Engineer: How does a helical minibinder grip a surface that mixes exposed backbone and charged side chains with scattered greasy patches? The target is a nucleotidyltransferase family protein from an Anaerolineae bacterium.

Target sequence: MIPESHWRVLGRLCARLEPEGIAWAVTGSAGLALQGVPCDVHDLDIQGDEASVYAIERCFAGEVRQPVHWRQSEAIASHFGILELDGVKVELMGGLQKRLPAGGWEAPVPVGKLRRFVEARGLRIPVLPLEHEYEAYRLMGRTAKAELIKRTIDTQHSRGQ

Starting binder: QRPLAQLEIEEKVFSRLFSMAKDPEQRAFFFSILQGVRKAKAEARRRLRRQGLKQDPVSEEELEQIRAFWSAVFNYFASML

Predicted complex (target, then binder):
């Protein structure tokens, strides 16, 4: 269930970012919840293309909690920053790359190309689609959440969605 | 080049994820990451020893930003377990 505070922030993000043509999408638990997966929602997780997260930072300059810049680990690399909008922590990851199990790095997630839109509460919200999220969860093994995502996909395909 | 303080945090995060993971493939992935972190830590310690230092100089502000990133990394992977 998405909290009312998060709906207000989603409305601000849509209103500010879509007219600018910024390639962003909701991911993580909020993205799953928007697409019908039952899960608890905490922070808002936003992915974007590399340039997009810097553009988002500029759009919300007065509400930047942590400036966007490049971060890299042994497992994950992205342009990372944090906004705080109306008391909600919004985590930004731009050009996200994961370490591959066989070694090397995946290509940055092409958010603008992959994203789809969900209509909810009068908003048109960009999300990373369940199929993309499922593949990410599946690569971490057979988990209850990966199976939940797969069941949700299968249910939607049965309904012609 | 990652400061030793970041590598210490990285090791703690992936050790925790390894301990939480039950699936053998997940465990192997996190173990592989930990091996890379431990190698990087050893290299950082050798570099610092040559410089006569115990740690890379990192401001309190930069250290806090590192911790926030690693909290986000932990949550990213933990949500998949």
């Amino acid at each position: 269930m998405i909290p009312e505070s998060h709906w207000r922030v989603l409305g601000r993000l849509c209103a500010r970012l879509e007219p600018e043509g910024i390639a962003w999408a909701v991911t993580g638990s909020a993205g799953l919840a928007l697409q019908g997966v039952p899960c608890d929602v905490h922070d808002l997780d936003i992915q974007g293309d590399e340039a997009s997260v810097y553009a988002i930072e500029r759009c919300f300059a007065g509400e930047v909690r942590q400036p966007v810049h490049w971060r890299q680990s042994e497992a994950i690399a992205s342009h990372f920053g944090i906004l705080e909008l109306d008391g909600v922590k919004v985590e930004l990851m731009g050009g996200l790359q994961k370490r591959l199990p066989a070694g090397g790095w995946e290509a940055p997630v092409p958010v603008g190309k992959l994203r789809r839109f969900v209509e909810a509460r009068g908003l048109r919200i960009p999300v990373l689609p369940l199929e993309h999220e499922y593949e990410a969860y599946r690569l971490m093994g057979r988990t209850a959440k990966a199976e939940l995502i797969k069941r949700t996909i299968d249910t939607q395909h049965s309904r012609g969605q | 080049q990652r400061p030793l303080a970041q590598l210490e945090i990285e090791e703690k995060v992936f050790s925790r994820l390894f301990s939480m993971a039950k699936d053998p493939e997940q465990r192997a992935f996190f173990f592989s990451i930990l091996q890379g972190v431990r190698k990087a830590k050893a290299e950082a310690r050798r570099r610092l020893r040559r410089q006569g230092l115990k740690q890379d100089p990192v401001s309190e502000e930069e250290l806090e930003q590192i911790r926030a990133f690693w909290s986000a990394v932990f949550n990213y992977f933990a949500s998949m377990l």

Analyst: It has to pair the polar groups while covering the nonpolar ones. All structures and outcomes here are computed, and none is confirmed by experiment.

Engineer: Round one changes the binder with Glu10Lys in helix 1 and Phe30Tyr in helix 2. What happens?

Analyst: Predicted binding is greatly reduced. Glu10 originally rests against target Ser73 and hydrogen-bonds to the Glu74 backbone, while Phe30 covers target Met140. The variant has no reliable pose, so its contacts cannot explain the loss.

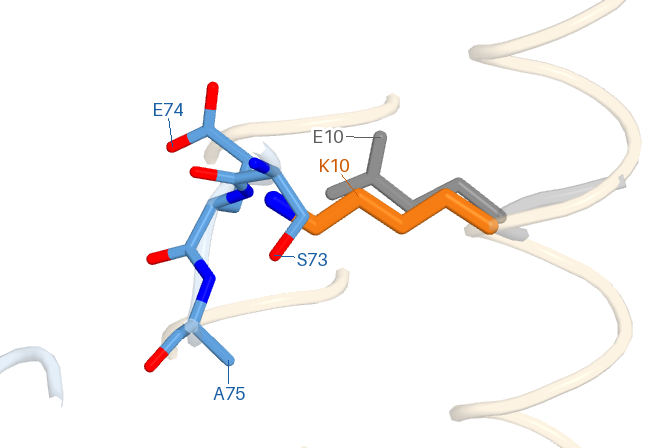
Glu10Lys overlaid on the earlier pose near Ser73, Glu74 and Ala75, with the old side chain gray, the new one orange and target residues blue. Throughout, dashed lines are the polar contacts of just the one model drawn; a bond that most other predictions lack is treated as absent in the text.

Engineer: What about Ile33Arg in helix 2 with Ala72Glu in helix 3?

Analyst: The pair underperforms badly in silico, with no dependable placement. Ile33 normally lies against target Glu74, Ala75 and Arg99, and Ala72 against target Phe80. Burying charges at these packed positions is plausibly costly.

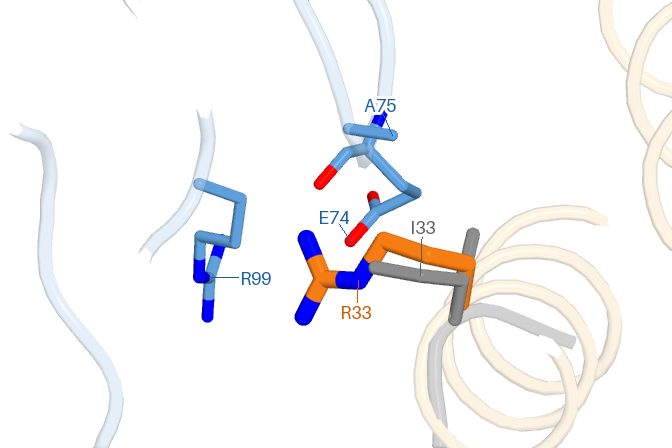
Ile33Arg overlaid on the earlier pose near target Glu74, Ala75 and Arg99.

Engineer: And Phe77Ala with Met80Trp, both in helix 3?

Analyst: They are predicted to destabilize the complex severely. Phe77 spans target Ala75 and Met140, which alanine no longer reaches. Trp80 keeps methionine's contacts with target Tyr137 and Met140, but binder Ser79 loses its backbone bond to target Lys145. A cavity, added bulk or both may be responsible.

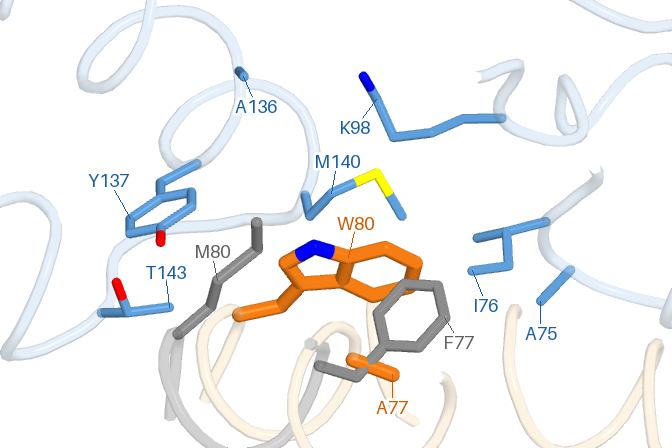
Met80Trp and Phe77Ala near target Ala75, Tyr137 and Met140.

Engineer: Next come Arg2Phe, in the N-terminal loop, and Phe69Gln, in helix 3.

Analyst: Predicted binding falls steeply, and the pose becomes uncertain. The changes remove Arg2's salt bridge to target Glu74 and the ring that lies against target Arg71 and Phe80. Either loss could matter.

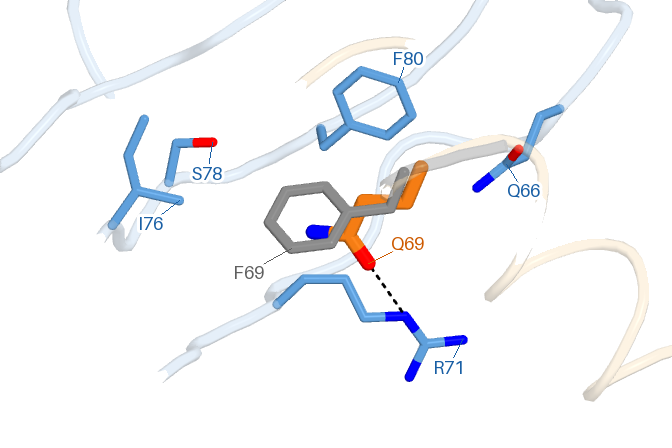
Phe69Gln near target Arg71, Ile76 and Phe80.

Engineer: How do Gln6Ser, in helix 1, and Phe30Arg fare?

Analyst: They underperform in silico. Gln6 bonds to the backbone of target Gln72 and Phe30 covers target Met140, but neither replacement holds a contact. Serine is probably too short, and arginine a poor partner for methionine. Binder Ser79 also loses its bond to target Tyr137.

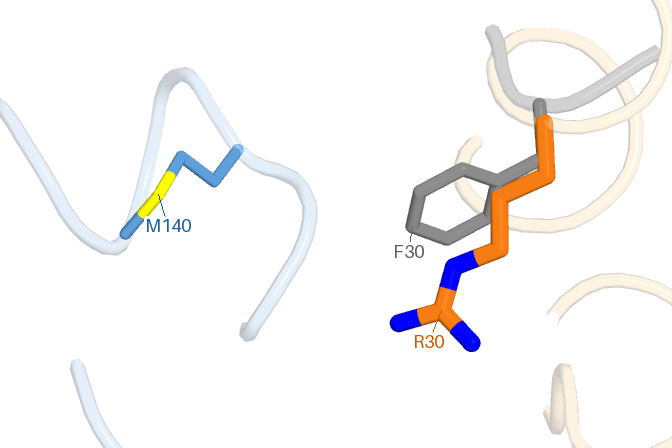
Phe30Arg beside target Met140.

Engineer: What of Gln65Leu and Phe69Leu in helix 3?

Analyst: Together they are predicted to destabilize the complex greatly, leaving no trustworthy pose. Gln65 ordinarily hydrogen-bonds to target Gln66 and Arg71. Leucine's side chain can supply neither a hydrogen bond at 65 nor a flat aromatic face at 69.

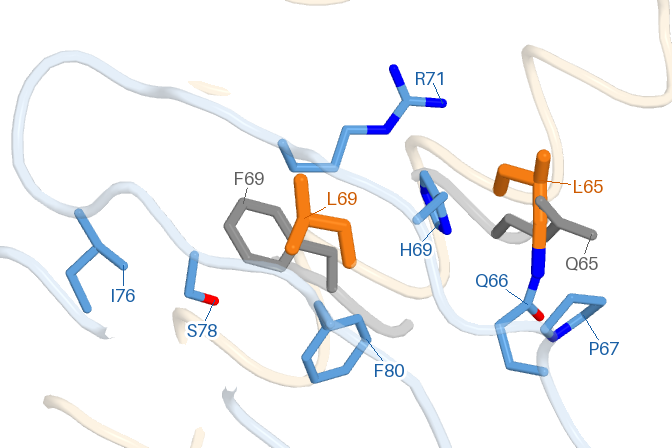
Gln65Leu and Phe69Leu near target Gln66, Arg71 and Phe80.

Engineer: Round seven pairs Glu10Val with Gln26Trp in helix 2.

Analyst: Predicted binding is sharply reduced. Val10 loses glutamate's hold on the target loop. Gln26 bonds to the target's Met140 backbone, whereas Trp26 sits against target Pro110, Lys113 and Leu114 in a different pose. Losing both polar anchors may unseat the binder.

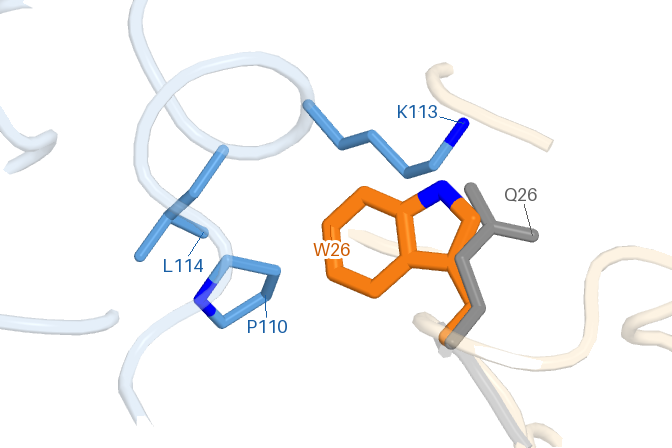
Gln26Trp near target Pro110, Lys113 and Leu114, with the old binder overlaid on the new pose.

Engineer: And Phe14Tyr in helix 1 with Phe29Tyr in helix 2?

Analyst: This pair outperforms the start in silico and becomes the running best. Both rings keep their packing, Tyr14 on target Ala75 and Tyr29 on target Pro101 and Met140. Tyr14 adds hydrogen bonds to target Ser73 and the Ala75 backbone, and Tyr29 to the Arg99 backbone. The hydroxyls seem to satisfy exposed polar groups without sacrificing nonpolar cover.

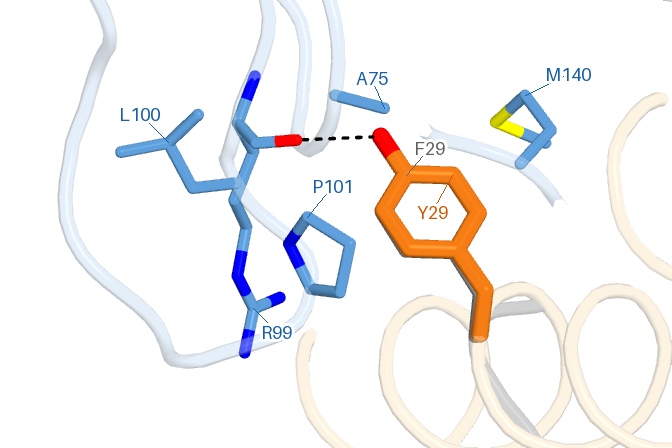
Phe29Tyr near target Arg99, Pro101 and Met140.

Engineer: On that design, what do Asp23Glu, in a loop, and Ala68Ser, in helix 3, do?

Analyst: Predicted binding is essentially unchanged. Position 23 only skims the target around Gly141, and position 68 brushes target Gln66, Phe80 and Ile82, before and after. The running best stays.

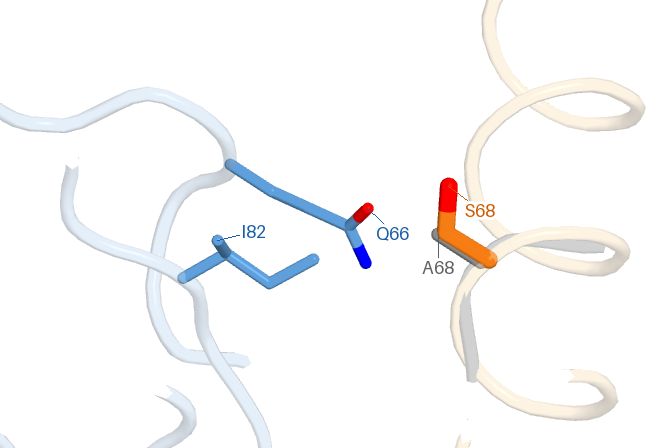
Ala68Ser near target Gln66 and Ile82.

Engineer: What about Asp23Asn with Phe30Tyr?

Analyst: They perform about level in silico. Asn23 stays peripheral, and Tyr30 covers target Met140 as phenylalanine does. That tolerance points toward Glu10Lys as the problem in round one, although the background differs.

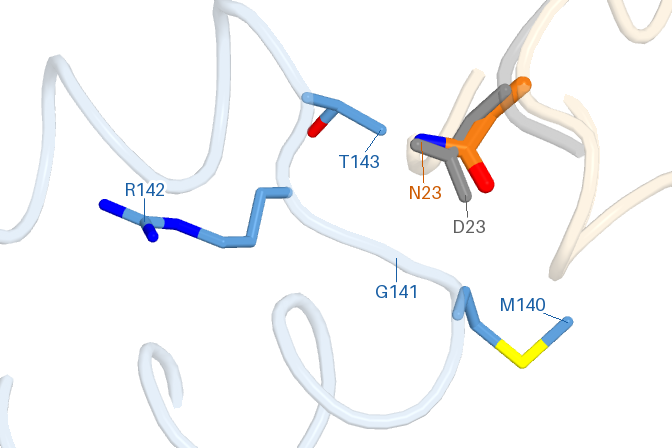
Asp23Asn near target Met140, Gly141 and Arg142.

Engineer: Then Glu10Tyr with Phe69Ile?

Analyst: A large drop in binding is predicted, with no settled pose. The ring against target Arg71 and Phe80 goes, as does Glu10's bond to the target's Glu74 backbone. Glu10 sits near Glu74's like charge, yet removing that repulsion brings no rescue in this pair.

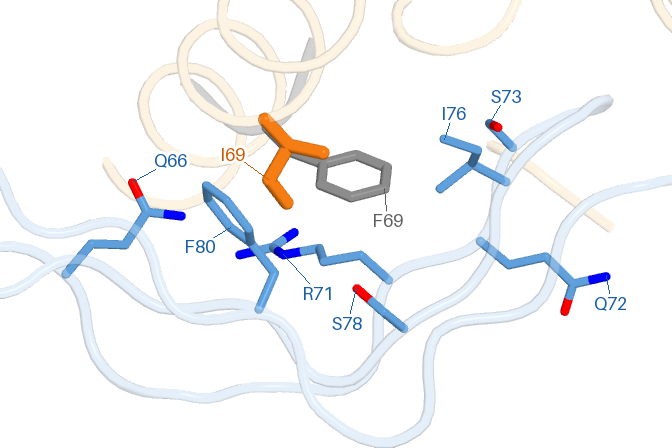
Phe69Ile overlaid on the earlier pose near target Arg71, Ile76 and Phe80.

Engineer: Round twelve combines Asp23Glu with Arg45Lys in helix 2.

Analyst: Predicted binding holds steady. Glu23 gives up a faint touch on target Met140, Gly141 and Arg142, and position 45 has no lasting target contact either way. Both changes conserve charge outside the main interface.

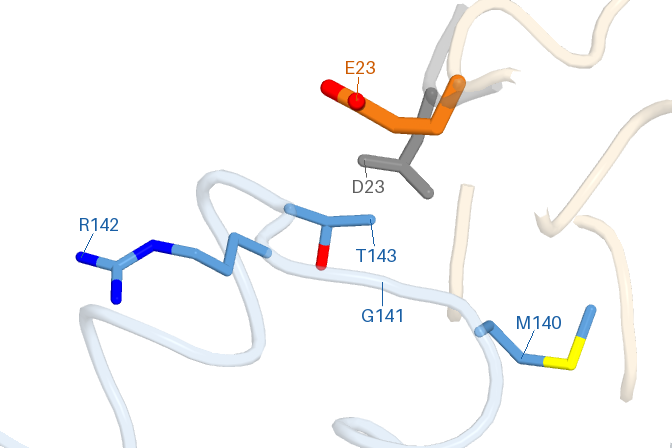
Asp23Glu near target Met140, Gly141 and Arg142.

Engineer: And Ala5Ser, in helix 1, with Ala68Ser?

Analyst: The complex is predicted to be about as stable as before. Position 5 stays clear of the target. Ser68 turns a glancing contact into a hydrogen bond with target Gln66, but an exposed bond may merely replace one to water.

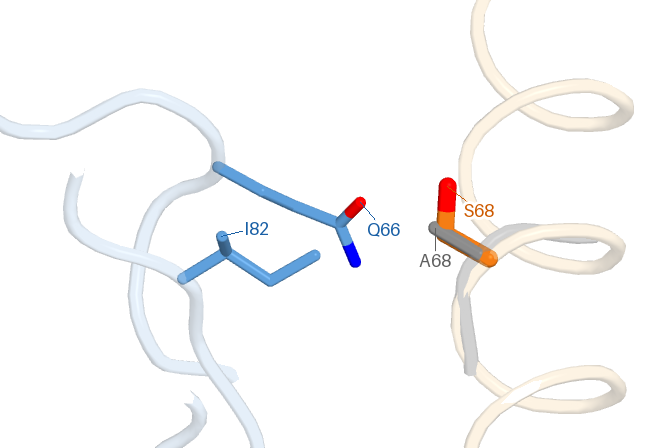
Ala68Ser beside target Gln66 and Ile82.

Engineer: What if Tyr29Phe accompanies Ile33Thr?

Analyst: In silico, it is roughly a tie. Phe29 loses the bond to the target's Arg99 backbone but packs more broadly, adding Ala75 and Arg99. Thr33 keeps target Glu74 and trades its other packing for a bond to Arg99. Either these effects offset, or Tyr29's hydroxyl matters little.

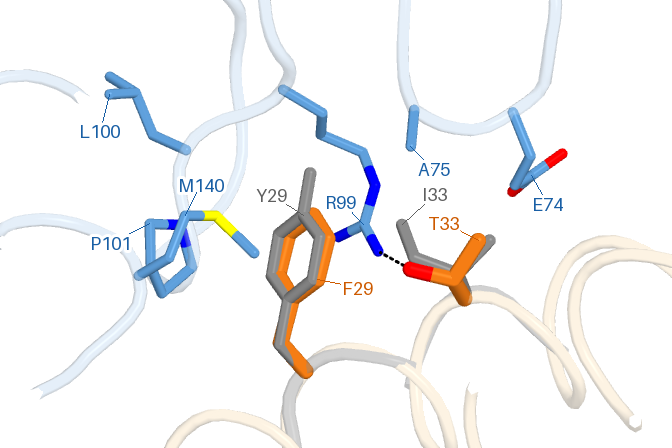
Tyr29Phe and Ile33Thr near target Glu74, Ala75, Arg99 and Pro101.

Engineer: How about Phe69Tyr and Ala78Gly in helix 3?

Analyst: Predicted binding barely moves. Tyr69 retains target Arg71 and Phe80 and bonds to the Ile76 backbone, while binder Gln65 loses its backbone bond to target Gln66. Position 78 stays out of contact. Unlike the other replacements at 69, tyrosine keeps the ring, which may explain its tolerance.

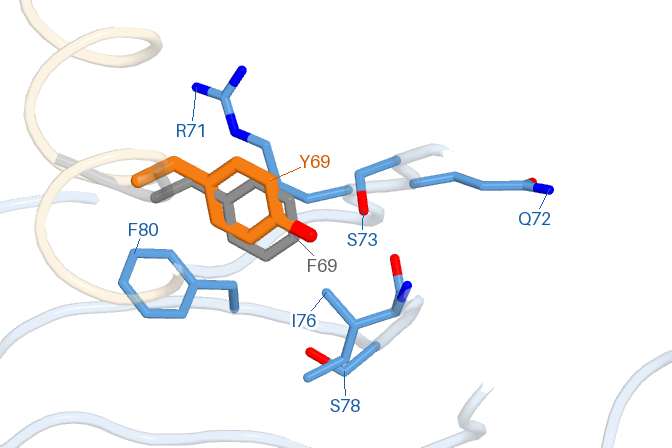
Phe69Tyr near target Arg71, Ile76 and Phe80.

Engineer: Next are Gly36Ser, in helix 2, and Phe77Leu.

Analyst: They are predicted to destabilize the complex. Ser36 bonds to target Glu74, which glycine only grazes. Leu77 keeps target Ile76 and Met140 but loses Ala75, and binder Tyr76 loses its bond to target Lys98. As with alanine, a smaller side chain may underfill this spot.

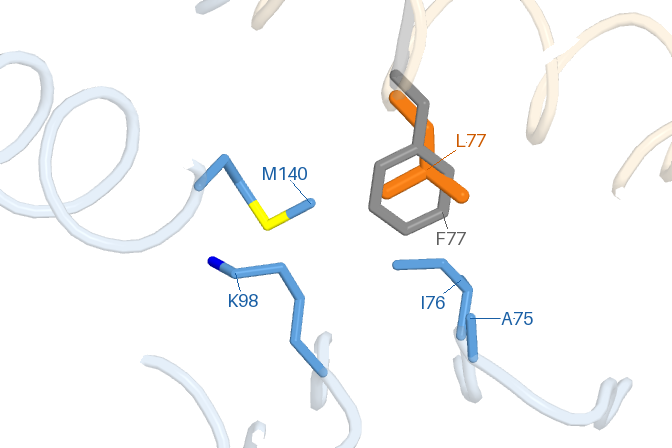
Phe77Leu near target Ala75, Ile76, Lys98 and Met140.

Engineer: And Ala68Ser with Trp70Leu in helix 3?

Analyst: Predicted binding is greatly improved, making this the running best. Ser68 bonds to target Gln66. Trp70 leans on target Ser73, which Leu70 hardly reaches, and binder Arg2 now packs there. Since Ala68Ser makes little difference in its other pairings, Trp70Leu is the likelier cause, though it is never tried alone. Less bulk may let the target loop settle, but the contacts do not account for so large a gain.

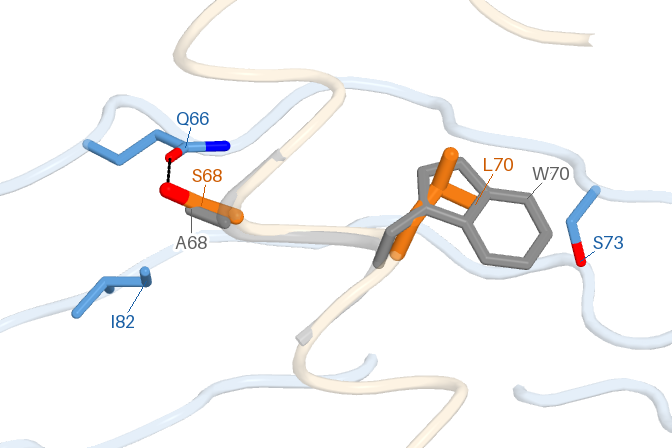
Ala68Ser and Trp70Leu near target Gln66, Ser73 and Ile82.

Engineer: From there, what do Ile33Val and Ser79Thr, in helix 3, do?

Analyst: They leave predicted binding about the same. Val33 keeps target Glu74 and Ala75 but loses Arg99, which gains a bond from binder Ser32. Thr79 drops serine's bonds to target Tyr137 and Lys145, suggesting that these are dispensable here.

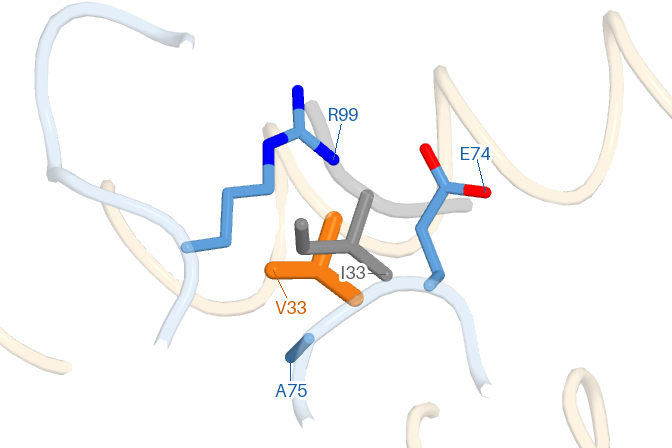
Ile33Val near target Glu74, Ala75 and Arg99.

Engineer: Which design is best overall?

Analyst: The one from round seventeen, carrying Phe14Tyr, Phe29Tyr, Ala68Ser and Trp70Leu. It far outperforms the start in silico, with a confidently modelled interface.

Final binder: QRPLAQLEIEEKVYSRLFSMAKDPEQRAYFFSILQGVRKAKAEARRRLRRQGLKQDPVSEEELEQIRSFLSAVFNYFASML

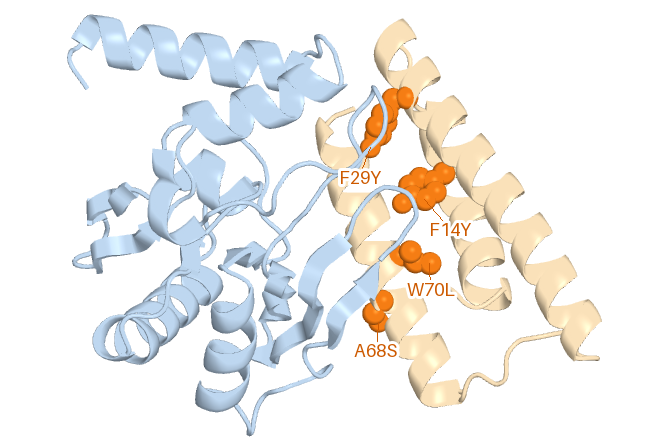
The whole final complex, with the target pale blue, the binder pale orange and side chains that differ from the start as orange spheres.

Engineer: So what does this target want from a binder?

Analyst: The predictions favor polar partners for the target's Gln72 to Ala75 stretch, supplied by binder Arg2, Gln6, Glu10 and Tyr14, and for target Gln66 and Arg71, supplied by Gln65. They favor an aromatic ring at binder 69, against target Arg71 and Phe80, and rings at 29, 30 and 77 around target Met140, alongside Gln26 and Met80. Binder 33 suits a modest uncharged side chain, and 70 appears to prefer leucine to tryptophan. Peripheral positions such as 5, 23, 45 and 78 tolerate mild changes.

Because the changes come in pairs, individual blame remains an inference. Still, the predictions argue against replacing Glu10, removing the ring at 69 or 77, and putting charges at packed positions 30, 33 and 72. An extra hydrogen bond is no guarantee of better predicted binding, least of all when packing is lost elsewhere.